# Side-chain replacements in a minibinder against pancreas/duodenum homeobox protein 1

The target was a bacterial protein annotated as pancreas/duodenum homeobox protein 1, or possibly one domain of it.

Target sequence: MSVRPFEPFFPNHVLADIFPPDRADRFFEALLGDASEGAYDISLAFVDGTDDRIDFEFQLKKRPGRCLACNLTHGLPDVFLRHPVIDIAGVVRRIDERISNGKRCGGWVLGRTRDISSAMHVIPLTVNLVHEAPADPV

Starting binder sequence: GPNQEFLERLAAVYYELYAEGAGDTDAEASPEDVMEMSEEEIRFVYRIFAHRLRRHPEVFGGPSPEEAEAIIADLRELMDAYLAARRA

Structure prediction before any mutation:
């Protein structure tokens, strides 16, 4: 019924452009030497928004026959911060490019991994908003 | 000492895992980079090393399966000792 703040900027196809499914395969190729050895898919999802913040999450969805608990996903937030294939700063920049209402992305934080189920873990991405600076002075 | 040995060995693994997407850089990871990692990241990096050694031993000089398991177990022992010392 009601539309959450910023939800219209981030339909699923836009989120898939910001963080394509093949990024996970590149990540596992870099880590494991073979993308098919990865235990989960990674996708970016919109969670909620307020005047001051947009909440996203990375969803780690278990591939058939694999085990998320066995894959130490609680170390992943620190890995995501550093790994150039994930390119977390680039993800936030692309999020910022989609906002067109006079607000901009400021700081951001990756949260701790949360175990939603045996089939899904999530890593929260909180993006803080600032008001776009006024036009150049005279 | 064994803590320094762990830091040096894990730094080499860490650099290898992150080098693909970093582009060309001459910088190698150092023991100090490992010292700044969380316990969760350290365990993750170790797990990836164990996976690669078991699955792709030719990259590591082609150890036999028995030699690979000994290498993995030795590094795990160093890791556990380092992390225990760090918590103290």
């Amino acid at each position: 019924m009601s539309v959450r703040p910023f939800e219209p900027f981030f339909p699923n196809h836009v989120l898939a452009d910001i963080f394509p499914p093949d990024r996970a395969d590149r990540f596992f190729e870099a880590l494991l030497g073979d993308a098919s050895e990865g235990a989960y898919d990674i996708s970016l999802a919109f969670v909620d928004g307020t005047d001051d913040r947009i909440d996203f999450e990375f969803q780690l969805k278990k591939r058939p026959g694999r085990c998320l608990a066995c894959n130490l996903t609680h170390g992943l937030p620190d890995v995501f911060l550093r790994h150039p294939v994930i390119d977390i700063a680039g993800v936030v920049r692309r999020i910022d490019e989609r906002i067109s209402n006079g607000k901009r992305c400021g700081g951001w934080v990756l949260g701790r991994t949360r175990d939603i189920s045996s089939a899904m873990h999530v890593i929260p991405l909180t993006v803080n908003l600032v008001h776009e600076a006024p036009a150049d002075p005279v | 000492g064994p803590n320094q040995e762990f830091l040096e060995r894990l730094a080499a693994v860490y650099y290898e895992l992150y080098a693909e997407g970093a582009g060309d850089t001459d910088a190698e990871a150092s023991p100090e980079d490992v010292m700044e990692m969380s316990e969760e990241e350290i365990r993750f990096v170790y797990r990836i090393f164990a996976h690669r050694l078991r699955r792709h031993p030719e990259v590591f000089g082609g150890p036999s399966p028995e030699e690979a398991e000994a290498i993995i177990a030795d590094l795990r022992e160093l890791m556990d000792a380092y992390l225990a010392a760090r918590r103290a």

All structures and binding effects described here were inferred by computation, and none was measured.

1. The replacement R52->M, in helix 3 of the binder, gave a mutant that ranked far lower than the starting design. The arginine had hydrogen-bonded to the backbone of target A30 and L31 while lying against L31 and L32. With methionine, the binder could not be placed reliably on the target. Methionine is long and flexible but donates no side-chain hydrogen bond, which suggested that the polar tip of residue 52 helped anchor the complex.

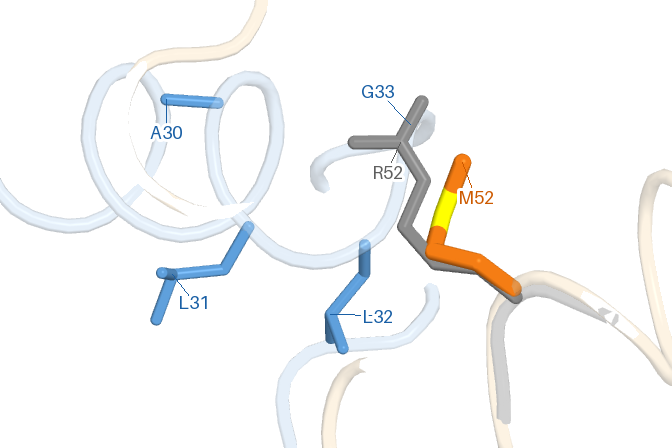
R52->M, overlaid on the earlier design's pose beside target A30, L31, L32 and G33, with the old side chain gray, the new one orange and target residues blue. Dashes in these pictures mark polar contacts in a single prediction; the text follows the consensus of the predictions, so the two can differ.

2. With R47->H, also in helix 3, the binder was predicted to bind more tightly. The arginine had touched target N71 and L72 and formed hydrogen bonds to N71 and the backbone of C70. Histidine kept only the L72 contact, and binder E41 lost touch with target V79. These losses did not explain the gain, although exposed hydrogen bonds may not have repaid the cost of immobilizing an arginine. H47 was carried forward.

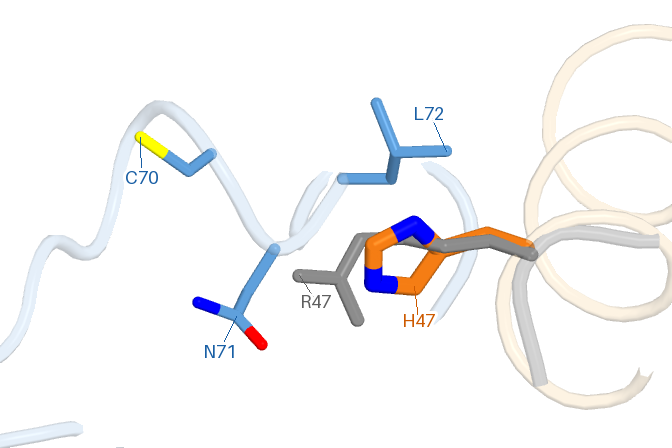
R47->H beside target C70, N71 and L72.

3. The double mutant carrying Q4->R in helix 1 and R43->E in helix 3 ranked about level with the best design so far. Residue 4 had no lasting contact with the target in either form, and residue 43 only grazed target L72. Both changes of charge probably lay too far from the main interface to matter, and neither was kept.

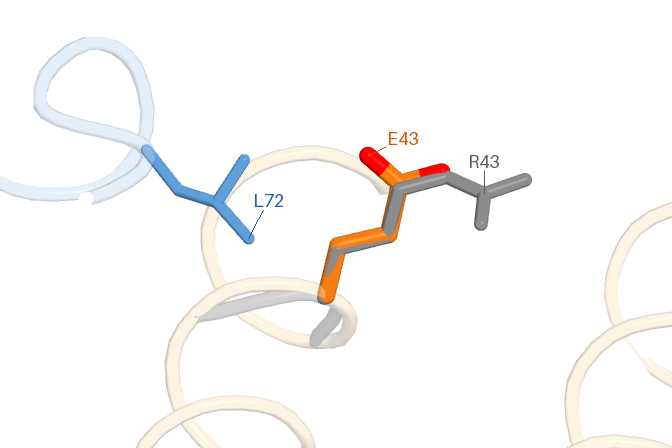
R43->E in the double mutant, with target L72.

4. L17->F, in helix 1, left predicted binding essentially unchanged. The leucine had brushed target A30, L31 and H83, whereas phenylalanine settled against L31, and binder H56 gained packing with target E37. The extra contact brought no evident benefit, so L17 stayed.

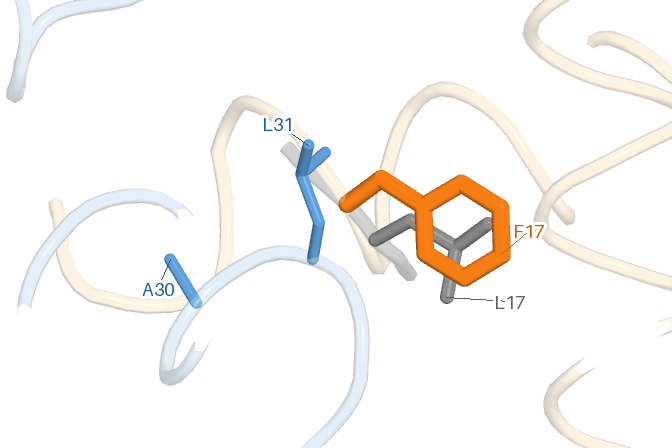
L17->F beside target A30 and L31.

5. Made alone, R43->E gave neither a better nor a poorer predicted binder. Glutamate, like arginine, scarcely reached target L72. In agreement with mutant 3, the target seemed indifferent to the sign of the charge here, and R43 was retained.

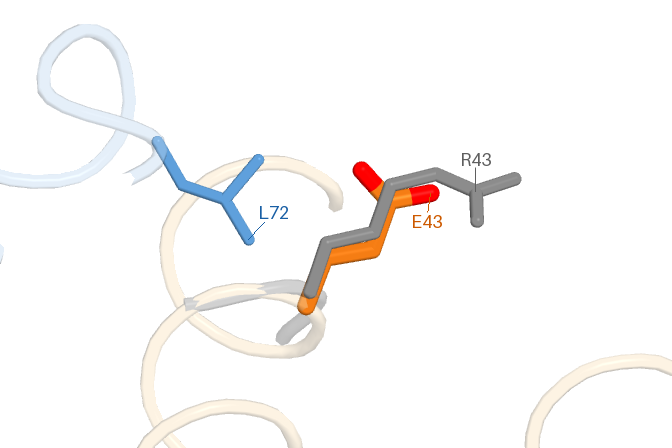
R43->E as a single replacement, with target L72.

6. The helix 3 mutant E41->Y ranked about the same as the best design so far. The glutamate had formed a salt bridge with target R82 but also sat near the like charge of target D78. Tyrosine lay against D78, V79 and R82, while binder Y18 lost contact with target V79 and binder I48 with target L32. Removing an attraction and a repulsion together may have been an even trade in this setting. The replacement was not kept.

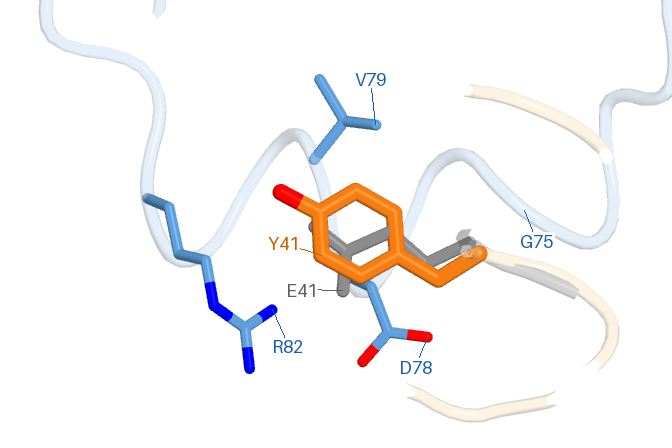
E41->Y among target G75, D78, V79 and R82.

7. I48->A, in helix 3, produced a better predicted binder. Isoleucine had touched target L31 and L32, while alanine reached only L31. Elsewhere, binder E41 regained target V79 and binder H56 packed against target G33 and E37, although binder R52 no longer rested on target L31. A bulky, branched side chain may have propped the helix away from the target, so that trimming it let residues on both sides settle. A48 joined H47 in the best design so far.

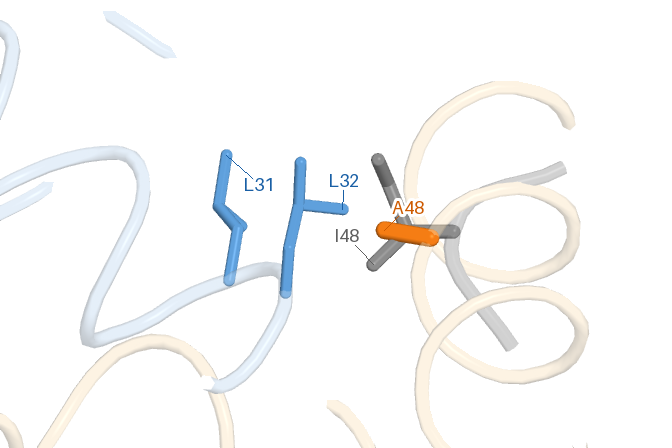
I48->A opposite target L31 and L32.

8. The mutant with F44->M in helix 3 was predicted to bind more weakly. The phenylalanine ring had spanned a hydrophobic patch made of target L31, L72, L76 and V79, of which methionine touched only L72 and V79. A slender, flexible chain apparently covered this surface less well than a flat ring, and F44 was retained.

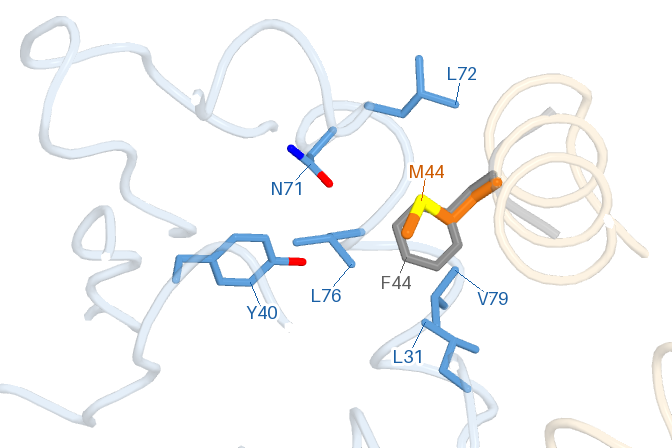
F44->M with target L31, Y40, N71, L72, L76 and V79.

9. D33->E, in helix 2, made no appreciable difference to the ranking. Both acids made only glancing contact with target R82. The added methylene group preserved the charge without producing a salt bridge, and the replacement was set aside.

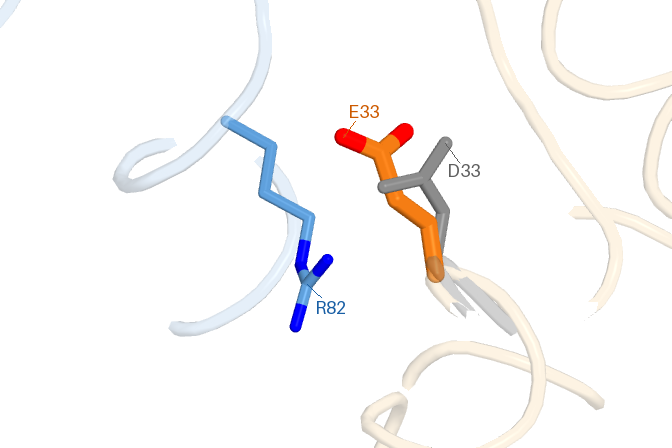
D33->E near target R82.

10. E41->Y was made again, now in the design containing A48, and this mutant ranked far lower. As before, tyrosine lay against target D78, V79 and R82 and gave up the salt bridge. This time binder L17 lost both its packing against target L31 and its backbone hydrogen bond to target H83, and binder R52 parted from target G33. The fit adopted with A48 may have depended more on the salt bridge, so a replacement tolerated in one design proved costly in another. E41 stayed.

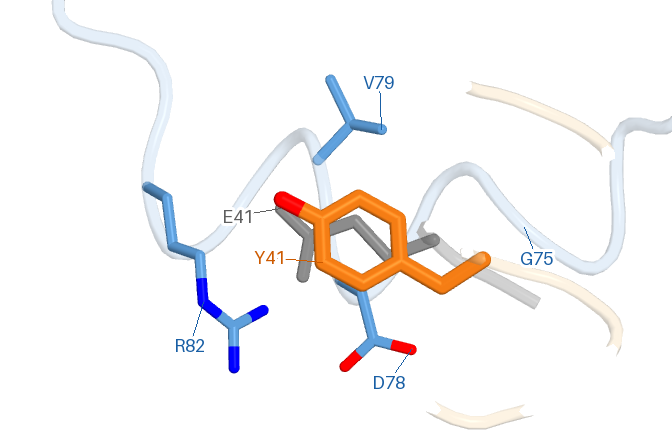
E41->Y in the A48 design, with target G75, D78, V79 and R82.

11. Predicted binding held steady with E36->Q, in helix 2. Both residues made a backbone hydrogen bond with target R82, an interaction that apparently did not need a negative charge. Binder A48 lost its contact with target L31 at no evident cost. The replacement was not carried forward.

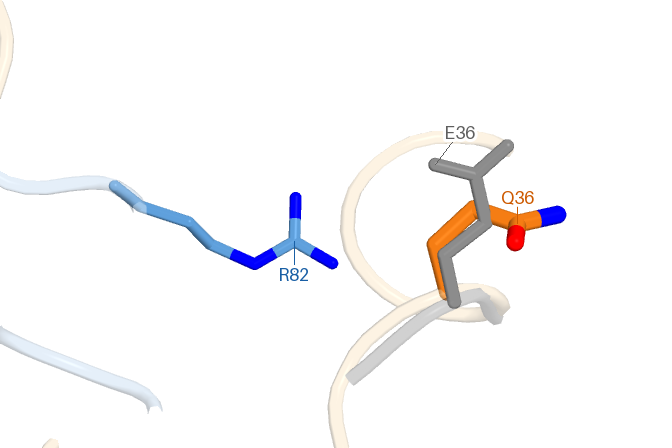
E36->Q near target R82.

12. H56->W, in the loop after helix 3, ranked on a par with the best design so far. Histidine had touched target G33 and E37 and hydrogen-bonded to E37. Tryptophan rested on target D34 instead, while binder R55 gained packing against target E37. The new contacts may have offset the lost ones at this edge of the interface, and H56 remained.

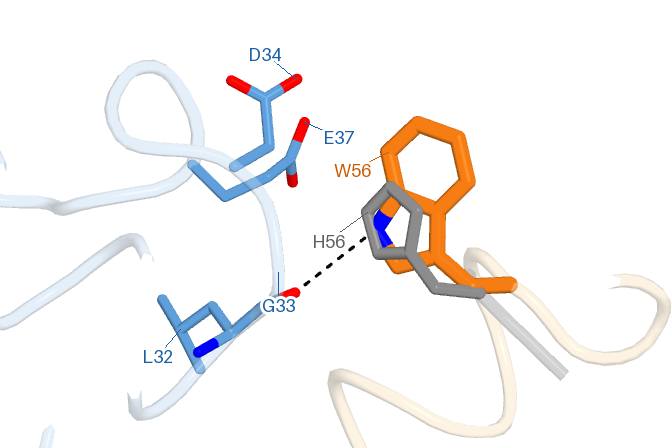
H56->W beside target L32, G33, D34 and E37.

13. Combining R43->F and A48->M in helix 3 gave a poorer predicted binder. Residue 43 still only skimmed target L72. Methionine reached target L31 and L32, as isoleucine once had, but binder F44 lost target L72 and binder R52 lost target G33. Renewed crowding at position 48 would agree with mutant 7, although the two replacements were not tested separately. Neither was kept.

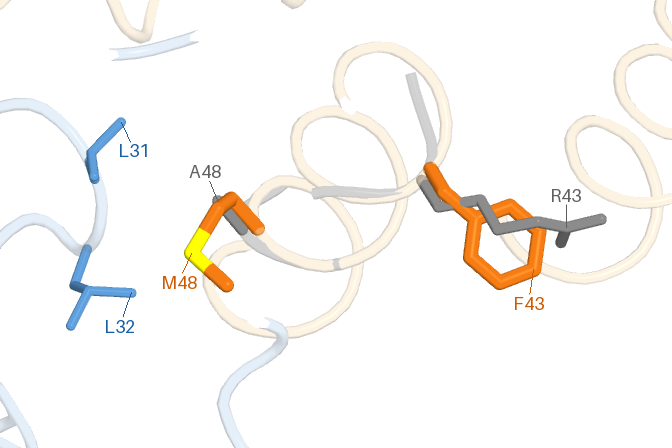
A48->M and R43->F, with target L31 and L32.

14. The mutant pairing Y14->Q in helix 1 with E41->Y was predicted to bind more weakly. Binder Y14 had leaned on target R82, which glutamine hardly reached. Y41 again traded the salt bridge for packing against target D78, V79 and R82, and binder R52 lost target G33. The setback was smaller than with E41->Y alone in mutant 10, so it offered no evidence that Y14 was essential. Both replacements were dropped.

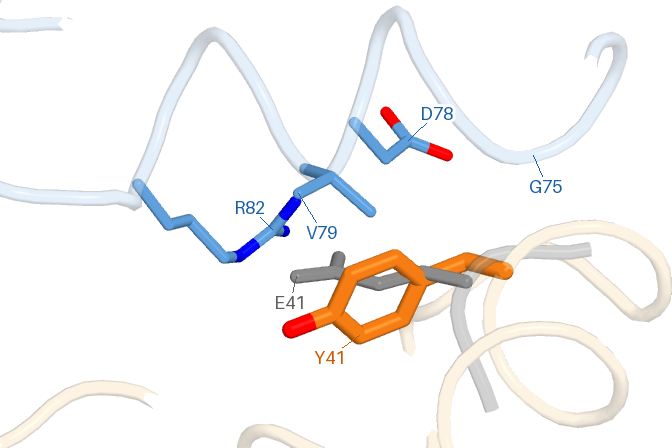
E41->Y in the double mutant, with target G75, D78, V79 and R82.

15. E41->Q yielded a far poorer predicted binder. Glutamine has nearly the shape of glutamate but no charge, and it kept the contact with target D78 while losing V79 and the salt bridge to R82. Relief from the repulsion with D78 evidently did not compensate. Together with mutant 10, this suggested that the design containing A48 relied on a negative charge here, and E41 was retained.

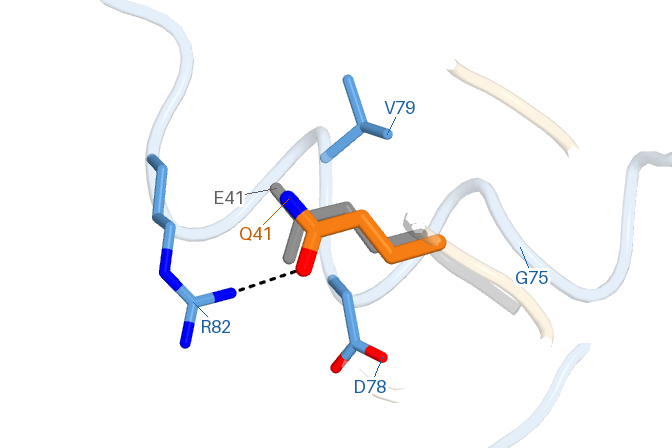
E41->Q among target G75, D78, V79 and R82.

16. With both H51->I and R52->I in helix 3, the binder ranked far lower. I51 still touched target L32 and E37 but could not hydrogen-bond to E37. I52 kept target L32 while losing G33 and the hydrogen bond to the A30 backbone. Nearby, binder H56 exchanged target G33 for D34, and binder R55 gained packing with target E37. The missing hydrogen bonds were a plausible cause, in line with mutant 1, but the loss could not be assigned to either replacement. Neither was kept.

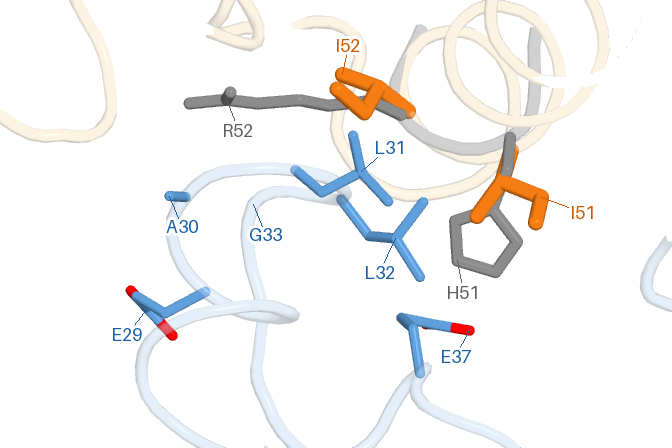
R52->I and H51->I, with target E29, A30, L31, L32, G33 and E37.

17. The F44->W mutant was predicted to bind much more weakly. Tryptophan maintained contact with target L72, L76 and V79, but both it and binder A48 were left out of touch with target L31. Methionine at position 44 had also lost L31, so the patch seemed to favor the particular shape of phenylalanine over hydrophobic bulk in general. F44 stayed.

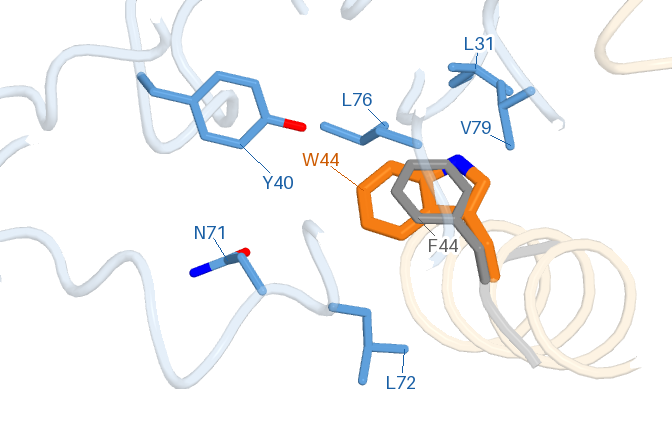
F44->W with target L31, Y40, N71, L72, L76 and V79.

18. A19->F in helix 1 and R52->K in helix 3 together gave a mutant that ranked higher. Alanine had made no lasting contact, whereas F19 reached target P84, and binder M37 came to rest against target R82. Lysine preserved the arginine's hydrogen bond to the backbone of target A30 and its packing against L32 and G33, having a donor group that methionine and isoleucine lacked. Aromatic rings often pack well against proline, but neither replacement was made alone, so the gain belonged to the pair. Both were carried forward.

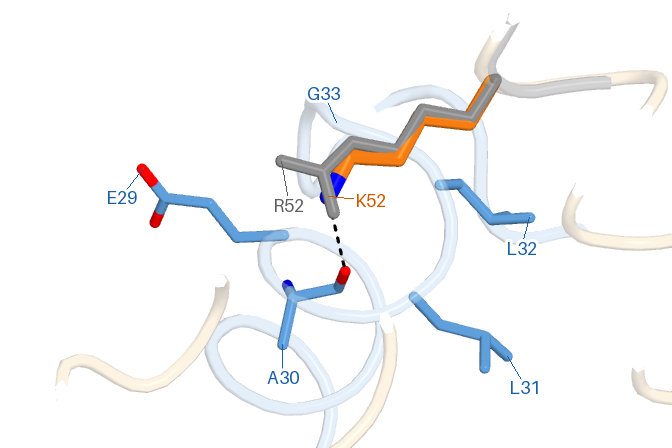
R52->K beside target E29, A30, L31, L32 and G33.

19. Y18->W, in helix 1, gave a poorer predicted binder than the best design so far. Tryptophan kept the tyrosine's contacts with target V79, R82, H83 and P84 and added L31. However, binder M37 lost target R82, while binder E41 lost target V79 and came near the negative charge of target D78. The larger ring may have gained its contact by disturbing its neighbors, and Y18 was retained.

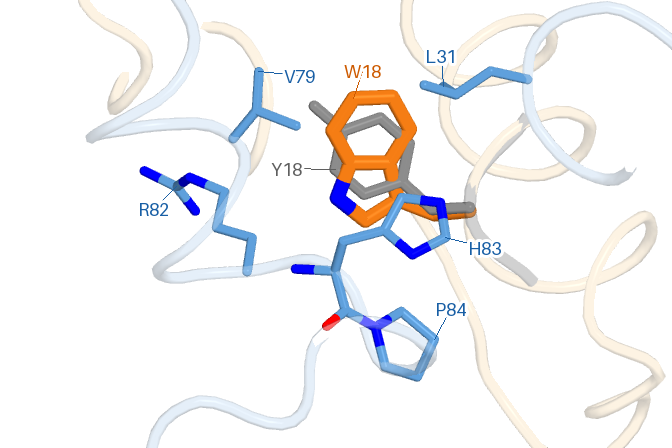
Y18->W among target L31, V79, R82, H83 and P84.

The best design overall was mutant 18, which carried A19->F, R47->H, I48->A and R52->K. It ranked far higher than the starting design, and its interface was predicted with confidence.

Final binder sequence: GPNQEFLERLAAVYYELYFEGAGDTDAEASPEDVMEMSEEEIRFVYHAFAHKLRRHPEVFGGPSPEEAEAIIADLRELMDAYLAARRA

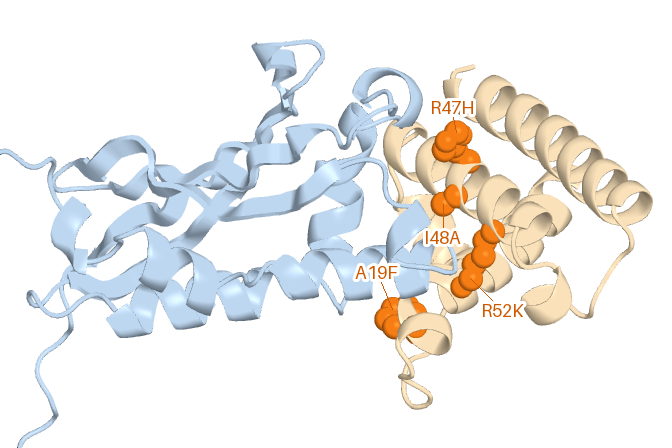
The whole final complex, with the target pale blue, the binder pale orange and the side chains that differ from the start shown as orange spheres.

Taken together, the predictions favored a closely fitted hydrophobic center on helix 3 of the binder. Phenylalanine at position 44 covered target L31, L72, L76 and V79, with a small alanine at binder position 48 and histidine in preference to arginine at 47. Polar anchors flanked this center. On one side, glutamate at binder position 41 paired with target R82. On the other, a long, positively charged donor at 52, either lysine or arginine, reached the backbone of target A30, while binder H51 and the more replaceable H56 hydrogen-bonded to target E37. From helix 1, binder Y18 covered target V79, R82, H83 and P84, and binder F19, favored together with K52, added contact with that proline.

The predictions disfavored methionine or tryptophan at binder position 44, tryptophan at 18, nonpolar residues at 52 and, once A48 was present, neutral residues at 41. Bulk at 48 also appeared unfavorable. The single replacements tried at 17, 33, 36, 43 and 56 made little difference. Across the series, a side chain that touched more of the target was no guarantee of tighter predicted binding, particularly when its neighbors lost contacts in return.